# Antibody Fv variants against the OTU domain of zebrafish ubiquitin thioesterase OTU1

Target sequence: VERRVVPADNSCLFTSVNYVMEGGVYDPACASEMRGLIAQIVASDPTAYSEAVLGKTNEEYCTWIRRDDTWGGAIEVSILSKFYQCEICVVDTQTVRVDRFGEDAGYTKRVLLIYDGIHYDPLQKV

Starting Fv: VH: QVQLVQSGAEVKKPGASVKVSCKGSGYNFDSHAIHWVRQAPGQRLEWIGEIDPNDEDTRYNQKFKGRVTLTVDISASTAYMELSSLRSEDTAVYYCARWIFRLFAPGIWGQGTLVTVSS VL: DVVMTQSPLSLPVTPGEPASISCRSSQSLLNGNGFTLLNWYLQKPGQSPQLLIYGASIRRSGVPDRFSGSGSGTDFTLKISRVEAEDVGVYYCMQGLQRPYTFGQGTKVEIK

Computed backbone of the complex, before any changes:
Amino acid sequence: VERRVVPADNSCLFTSVNYVMEGGVYDPACASEMRGLIAQIVASDPTAYSEAVLGKTNEEYCTWIRRDDTWGGAIEVSILSKFYQCEICVVDTQTVRVDRFGEDAGYTKRVLLIYDGIHYDPLQKV
Amino acid sequence: QVQLVQSGAEVKKPGASVKVSCKGSGYNFDSHAIHWVRQAPGQRLEWIGEIDPNDEDTRYNQKFKGRVTLTVDISASTAYMELSSLRSEDTAVYYCARWIFRLFAPGIWGQGTLVTVSS
Amino acid sequence: DVVMTQSPLSLPVTPGEPASISCRSSQSLLNGNGFTLLNWYLQKPGQSPQLLIYGASIRRSGVPDRFSGSGSGTDFTLKISRVEAEDVGVYYCMQGLQRPYTFGQGTKVEIK
């Protein structure tokens, strides 16, 4: 695999996921749309996305994630894994671990991201 | 820039076949299915079918099954739609489209290919 | 097949005025992940369809904020808060939930 660098901004999780899912293209416009997608999914299932899970009310979380200055994390990766029906593997260089999202769901597709504690980039199979 | 570019307009007689090409660029061509949609004059859009370049799996709208064949040439980044036993009601603009997985929708469209079937 | 029904089929509007287009599906468009697979397209004269709204309510990047989508289940609405001359064309709803993917009849929006 080969790391493909995306701009280091507040939305790099979203642009990295879009890159690996959408044919190897960096698309900065995707971030606001993906934040809206996450918010819609979170709002649709307040039992699964409760305050205990989110650390804030469902409504507060939906407002929060739509802002372009907030960072996506594990909740977003988990949601995106289920949304795309694809295992997302995050190679964490800080902990030297691979965190696998959706590994038990029976998905036949897998994509890889690299994470350094603050920034996400896509990993592309060459 | 992600693009789909189609072959030019065709005029055919009833009973003939037509093969329309769709060349993709600006993305990893085998990552997404190519869908085909047509629009007869003054009519709604109709989904014809799709082909996944990775394994060449095809799905067809039952309305067209038996007359349509979808193929790909991955090395040329090109998908093809062949429609046989043409009739006058097959006169339409034929589009190729790529879905954007995130949108669950065709989000990238070719420019369209007019196929005219007349005697 | 999922039947998509639009109303009105023709919508003459005065520039600067609002417009509203209804779309009804023959079955719910909600998938198992809580995402509603209803899309809105504009086809300007002589052009390919362009996607405006997906997920019933999410604007595609680059689409002006005067366009908004709403609705759930089987009843959906596209609104244009202030119609501009560049908004003329035929608007289609589309369901992406199941094959064969289907479109509404279209609503022709034109300046009167």
């Amino acid at each position: 695999v080969e790391r493909r660098v995306v701009p280091a901004d507040n939305s790099c999780l979203f642009t990295s996921v879009n890159y690996v899912m959408e044919g190897g293209v960096y698309d900065p416009a995707c971030a606001s749309e993906m934040r809206g997608l996450i918010a819609q999914i979170v709002a649709s299932d307040p039992t699964a996305y409760s305050e205990a899970v989110l650390g804030k009310t469902n409504e507060e979380y939906c407002t929060w994630i739509r802002r372009d200055d907030t960072w996506g994390g594990a909740i977003e990766v988990s949601i995106l894994s289920k949304f795309y029906q694809c295992e997302i593997c995050v190679v964490d260089t800080q902990t030297v671990r691979v965190d696998r999202f959706g590994e038990d769901a029976g998905y036949t597709k897998r994509v890889l991201l690299i994470y350094d504690g603050i920034h996400y980039d896509p990993l592309q199979k060459v | 820039q992600v693009q789909l570019v189609q072959s030019g307009a065709e005029v055919k007689k009833p009973g003939a076949s037509v093969k329309v090409s769709c060349k993709g660029s600006g993305y990893n061509f085998d990552s997404h299915a190519i869908h085909w949609v047509r629009q007869a004059p003054g009519q709604r859009l109709e989904w014809i079918g799709e082909i996944d370049p990775n394994d060449e799996d095809t799905r067809y709208n039952q309305k067209f099954k038996g007359r349509v064949t979808l193929t790909v040439d991955i090395s040329a980044s090109t998908a093809y739609m062949e429609l046989s036993s043409l009739r006058s009601e097959d006169t339409a603009v034929y589009y190729c489209a790529r879905w954007i997985f995130r949108l669950f929708a065709p989000g990238i469209w070719g420019q369209g290919t007019l196929v005219t079937v007349s005697s | 097949d999922v039947v998509m029904t639009q109303s009105p089929l023709s919508l003459p509007v005065t520039p600067g005025e609002p417009a509203s287009i209804s779309c009804r599906s023959s079955q719910s468009l909600l998938n198992g992940n809580g995402f509603t697979l209803l899309n809105w397209y504009l086809q300007k004269p002589g052009q390919s369809p362009q996607l405006l709204i997906y997920g019933a309510s999410i604007r595609r990047s680059g689409v002006p904020d005067r366009f908004s989508g709403s609705g759930s289940g089987t009843d959906f609405t596209l609104k244009i808060s202030r119609v501009e001359a560049e908004d003329v064309g035929v608007y289609y709803c589309m369901q992406g939930l199941q094959r064969p993917y289907t479109f509404g009849q279209g609503t022709k929006v034109e300046i009167k």

Every structure here was computed, and every verdict on binding was inferred from those models, not measured.

## The heavy chain around target Glu22 and Gly23

In round 1, H:Asn28Asp was predicted to be tolerated, with no net gain, and was not kept. (H: and L: mark the binder's heavy and light chains, each numbered sequentially; target residues have no prefix.) Aspartate preserved this CDR-H1 position's backbone hydrogen bond to Gly23 and added a bond to Gln124, to no evident benefit.

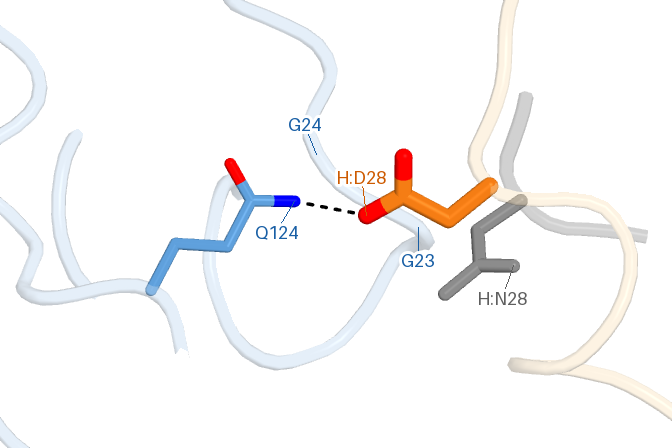
H:Asn28Asp near Gly23 and Gln124, with the old side chain gray, the new one orange and target residues blue. These views use one predicted model apiece and draw its polar contacts as dashes; some don't hold up in repeat predictions, and the text doesn't count them.

Round 2, H:Ile100Arg, was predicted to be damaging and was dropped. The CDR-H3 isoleucine had only grazed Glu22, whereas arginine formed salt bridges with Asp27 and Glu33. However, the pose shifted, and H:Arg102 lost its own Glu33 bridge and its hydrogen bond to Asn18. The two arginines may have competed for one acidic patch.

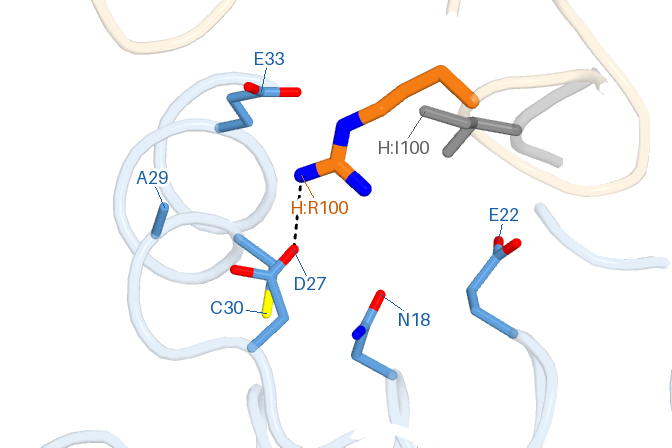
H:Ile100Arg with target Asn18, Glu22, Asp27 and Glu33.

Round 3 combined H:Asn28Leu/H:Ser31Tyr/H:Ile100His, which was predicted to be tolerated but no improvement. Leucine gave up the backbone bond to Gly23, tyrosine lay against that glycine and bonded to Gln124, and histidine bonded to Glu22. Glu22 meanwhile lost its salt bridge with H:Arg98, so gains and losses may have cancelled. The starting design stayed.

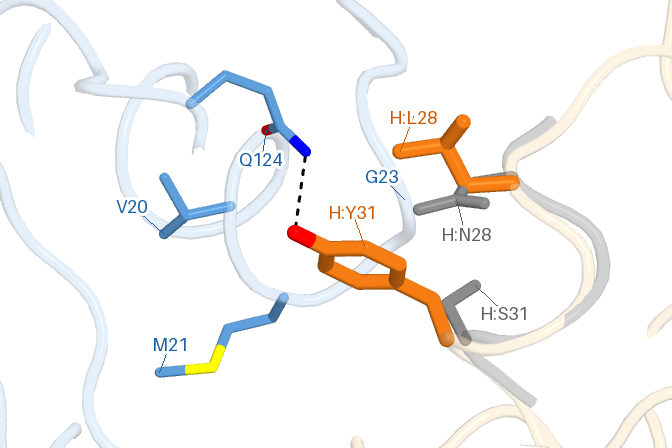
H:Asn28Leu/H:Ser31Tyr beside target Gly23 and Gln124.

H:His32Ile, in round 4, was also predicted to be tolerated and was left behind. Histidine's hydrogen bond to Glu22 gave way to nonpolar contact with Glu22 and Gly23, suggesting that the bond was dispensable.

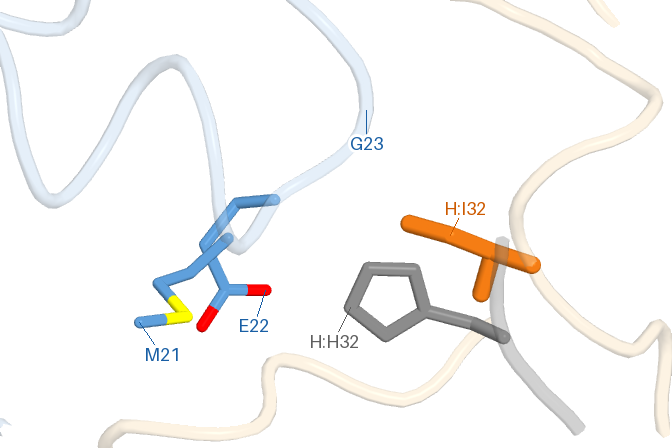
H:His32Ile near target Met21, Glu22 and Gly23.

## CDR-H3 between target Met21 and Tyr84

Round 5 introduced H:Phe101Lys/H:Arg102Leu/H:Phe104Arg, which was predicted to be advantageous and became the best design so far. H:Lys101 retained the contact with Tyr84 and added a hydrogen bond to the Met21 backbone. H:Arg104 likewise stayed against Phe83 while bonding to its backbone. Such long, basic side chains can lie along a ring and still reach a carbonyl. H:Leu102 kept the backbone bond to Glu22 and contact with Met34, but lost the polar links to Asn18 and Glu33. This round alone could not assign credit.

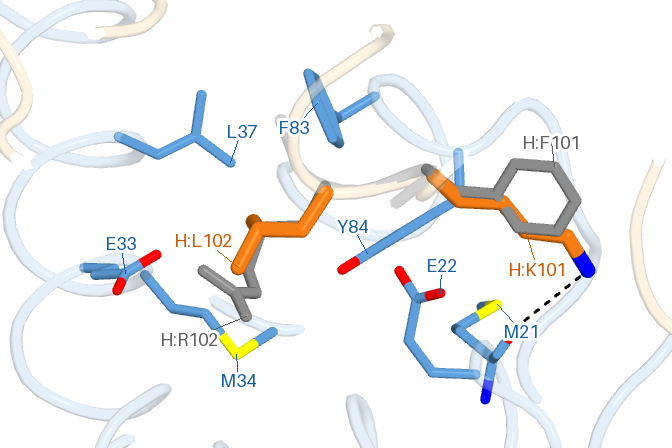
H:Phe101Lys/H:Arg102Leu among target Met21, Glu22, Glu33, Met34 and Tyr84.

The reversal H:Arg104Phe in round 6 was predicted to be severely damaging, so arginine stayed. Phenylalanine still touched Phe83, at the end of a helix, but could not bond to its backbone. In this setting, a rigid ring apparently suited the site much less than a flexible chain with a hydrogen-bond donor.

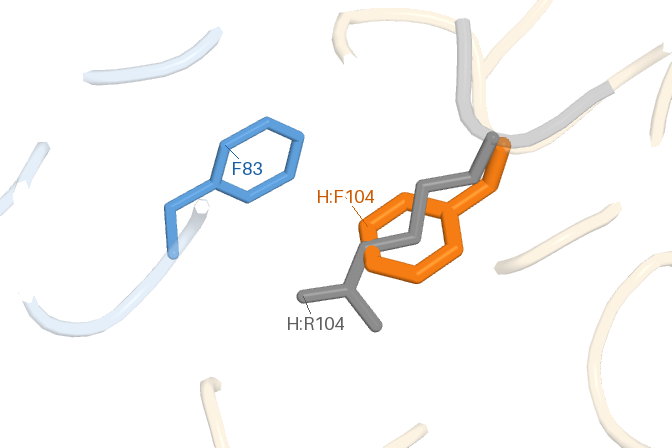
H:Arg104Phe beside target Phe83.

## The helices bearing target Gln40 and Phe83

In round 7, L:Ser57His was predicted to be damaging and was discarded. Both residues made only marginal contact with Gln40, yet the pose moved: H:His32 left Glu22 for Asp27, and H:Lys101 lost its bond to Met21. The local CDR-L2 contacts did not explain the shift.

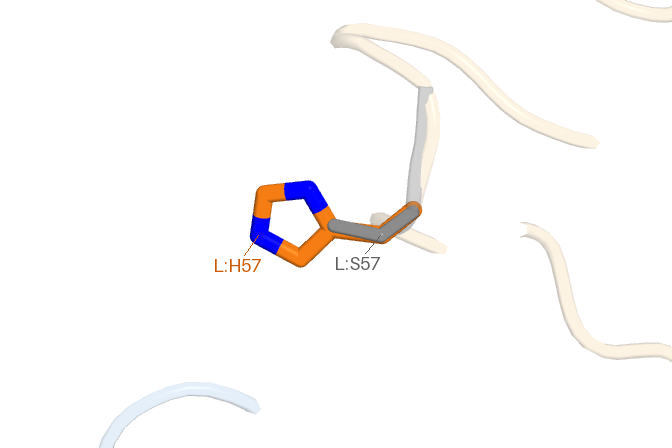
L:Ser57His with the old binder laid onto the new pose and no target residue close enough to draw.

Round 8, H:Lys101His/H:Arg104Leu/L:Phe35Val, was predicted to be tolerated, matching the best design so far without replacing it. Histidine stayed against Tyr84 and leucine against Phe83, though the bonds to the Met21 and Phe83 backbones vanished. Valine kept Phe83 and exchanged Leu37 and Gln40 for Ile41. Unless the accompanying changes compensated, the missing hydrogen bond was probably not the whole reason for the loss in round 6.

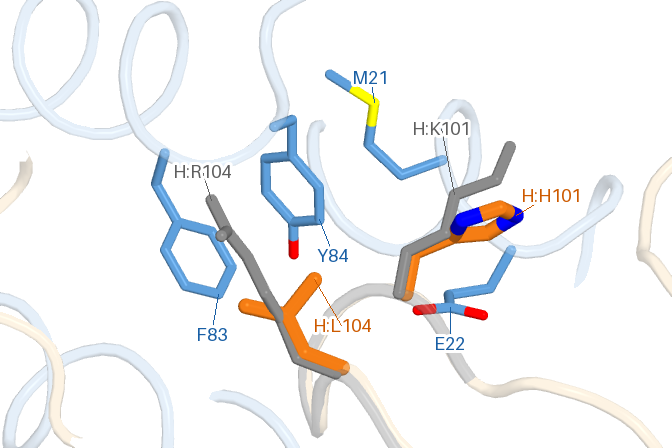
H:Lys101His/H:Arg104Leu with target Met21, Glu22, Phe83 and Tyr84.

L:Gly55Asn was predicted to be slightly damaging in round 9 and was not adopted. Asparagine kept the backbone bond to Gln40, added a side-chain bond to it and touched Leu37, while L:Phe35 lost contact with Gln40. The contacts gave no clear cause, although glycine's small size may have suited this spot.

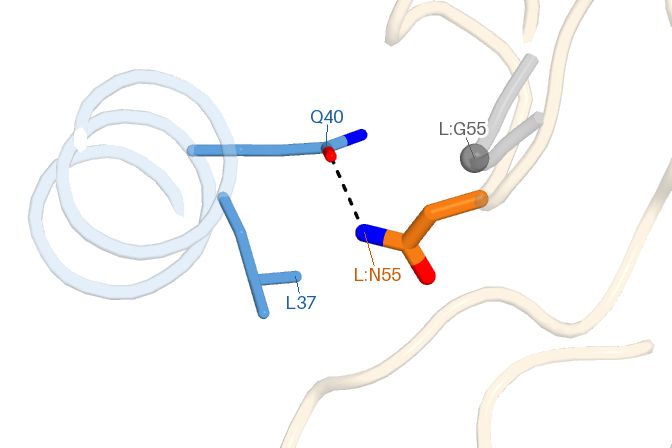
L:Gly55Asn next to target Leu37 and Gln40.

## The acidic patch at target Asp27 and Glu33

Round 10 made the change H:Leu102Arg, which was predicted to be advantageous and was carried forward. Leucine had offered only the backbone bond to Glu22 and contact with Met34. Arginine kept these, reached Cys30, hydrogen-bonded to Asn18 and formed salt bridges with Asp27 and Glu33, although L:Arg60 lost its Glu33 bridge. The gain in round 5 had therefore probably come despite the leucine.

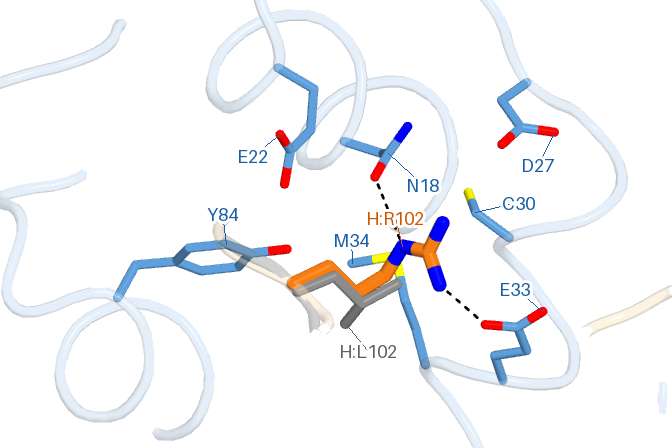
H:Leu102Arg among target Asn18, Asp27, Cys30, Glu33 and Met34.

In round 11, H:Arg102Met was predicted to be damaging and was rejected. Methionine nestled against Cys30, Glu33, Met34 and Leu37, but the salt bridges and the Asn18 bond were gone. Length and nonpolar surface apparently could not replace a charged tip.

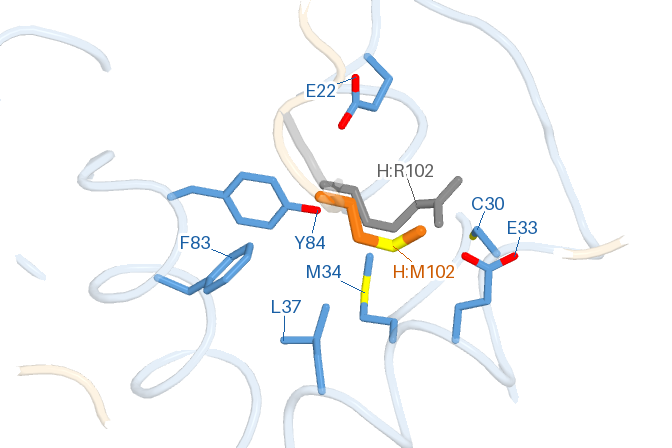
H:Arg102Met with target Cys30, Glu33, Met34 and Leu37.

H:Arg102Tyr followed in round 12 and was predicted to be severely damaging, leaving arginine in place. The ring contacted Cys30, Met34 and Tyr84 and its hydroxyl bonded to Glu33, but it made no salt bridge. L:Tyr54 lost its bond to the Glu33 side chain, and H:Lys101 came close to the like-charged Lys109. These disturbances may explain why tyrosine cost more than leucine or methionine.

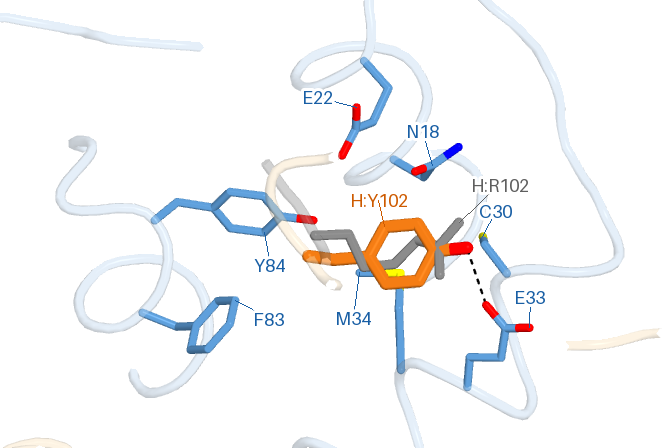
H:Arg102Tyr with target Glu22, Cys30, Glu33, Met34 and Tyr84.

Round 13, L:Ile58Arg, was predicted to be tolerated, with no advantage, and was not retained. Isoleucine had rested on Glu33 and Leu37. Arginine kept Leu37 and bonded to Gln40 and the Glu33 backbone, but losses elsewhere, including the bond from L:Tyr54 to Glu33, may have offset this.

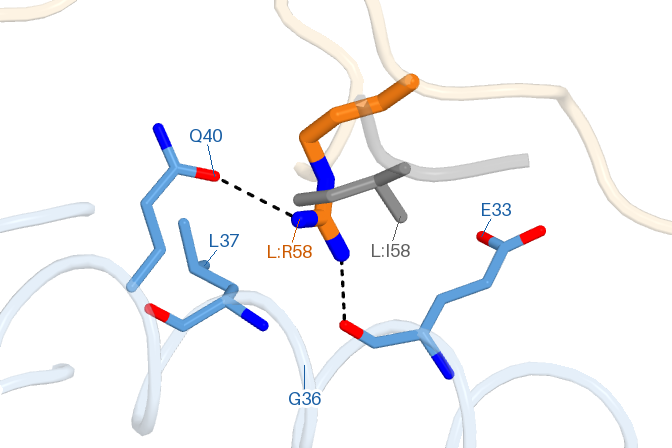
L:Ile58Arg along target Glu33, Leu37 and Gln40.

## CDR-H1 and CDR-L1 at target Gly23 and Lys82

In round 14, H:His32Asn was predicted to be slightly advantageous and gave the new best design so far. The smaller amide kept a hydrogen bond to Glu22 without pressing against it as the ring had. H:Asn28 regained its backbone bond to Gly23 and H:Val2 its contact with Val25, so the modest benefit may have come from neighbours settling onto the target loop.

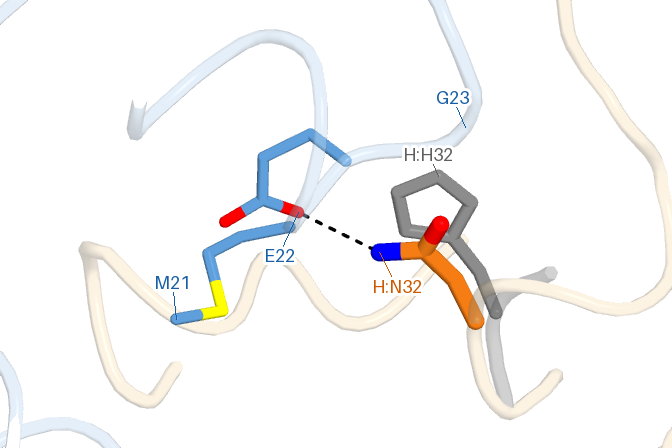
H:His32Asn beside target Glu22 and Gly23.

L:Asn33Val, in round 15, was predicted to be tolerated but neutral, and asparagine stayed. Both side chains leaned on Lys82, suggesting that this contact needed no polar group.

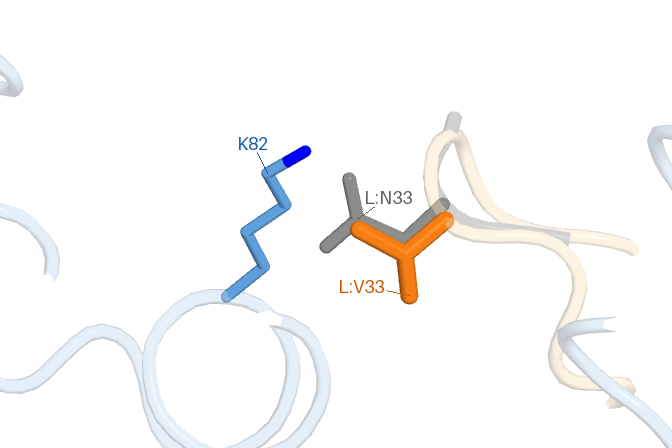
L:Asn33Val next to target Lys82.

Round 16 tried H:Ser31Thr, likewise predicted to be tolerated and not carried forward. Serine's hydrogen bond to the Gly23 backbone was replaced by close contact with Glu22 and Gly23, apparently an even trade.

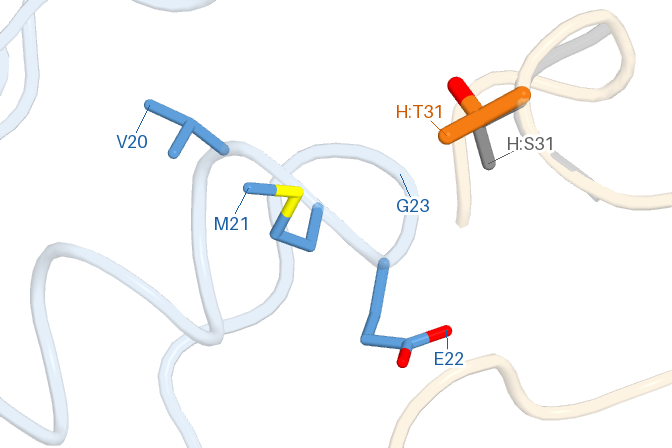
H:Ser31Thr near target Glu22 and Gly23.

The change in round 17, H:Asn32Ile, was predicted to be tolerated without displacing asparagine. As in round 4, isoleucine lay against Glu22 and Gly23 instead of hydrogen-bonding, and here H:Arg98 gained a salt bridge with Glu22. That isoleucine roughly matched both histidine and asparagine suggested only a weak preference at this position.

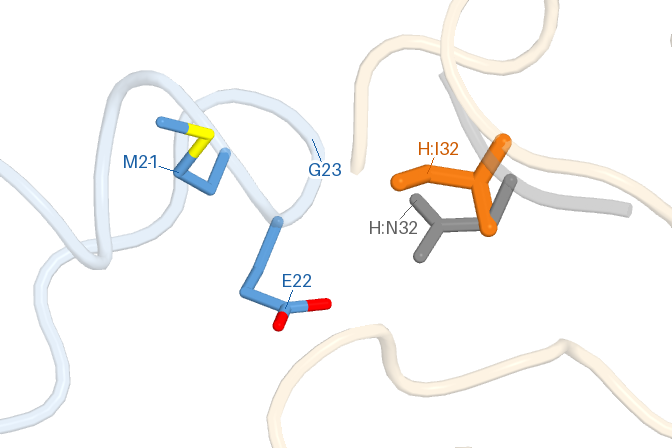
H:Asn32Ile with target Met21, Glu22 and Gly23.

In round 18, L:Phe35Leu was predicted to be tolerated, and the best design so far stood. Leucine held on to Phe83 but no longer reached Leu37. As with valine in round 8, a smaller nonpolar side chain seemed sufficient.

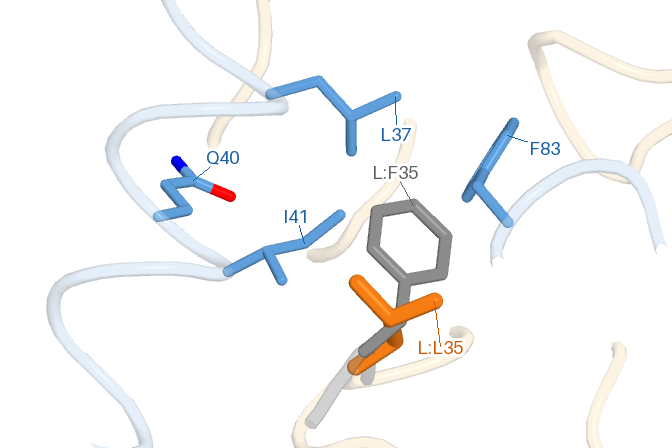
L:Phe35Leu among target Leu37, Gln40, Ile41 and Phe83.

## The whole interface

The best design overall carried H:His32Asn/H:Phe101Lys/H:Phe104Arg, a combination predicted to be strongly advantageous over the start, with a confidently modelled interface.

Final Fv: VH: QVQLVQSGAEVKKPGASVKVSCKGSGYNFDSNAIHWVRQAPGQRLEWIGEIDPNDEDTRYNQKFKGRVTLTVDISASTAYMELSSLRSEDTAVYYCARWIKRLRAPGIWGQGTLVTVSS VL: DVVMTQSPLSLPVTPGEPASISCRSSQSLLNGNGFTLLNWYLQKPGQSPQLLIYGASIRRSGVPDRFSGSGSGTDFTLKISRVEAEDVGVYYCMQGLQRPYTFGQGTKVEIK

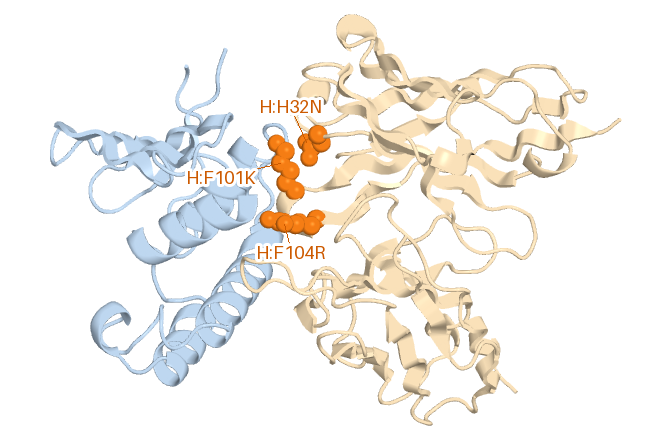
The final complex, with the target pale blue, the binder pale orange and side chains that differ from the start as orange spheres.

The predictions favored an interface carried by CDR-H3. At H:102 they preferred arginine to leucine, methionine and especially tyrosine, its stem lying on Cys30 and Met34 and its tip meeting Asn18, Asp27 and Glu33. At H:104, against Phe83, they strongly preferred arginine to phenylalanine, while leucine was tolerated in combination. Lysine at H:101 spanned Tyr84 and the Met21 backbone, but its contribution was never isolated.

Around that core, the models slightly favored asparagine at H:32 and accepted alternatives at H:28, H:31, L:33, L:35 and L:58. They disfavored a second arginine aimed at the acidic patch from H:100, histidine at L:57 and, mildly, asparagine in place of L:Gly55. Added contacts alone did not improve predicted binding, and both changes that shifted the pose were predicted to be damaging.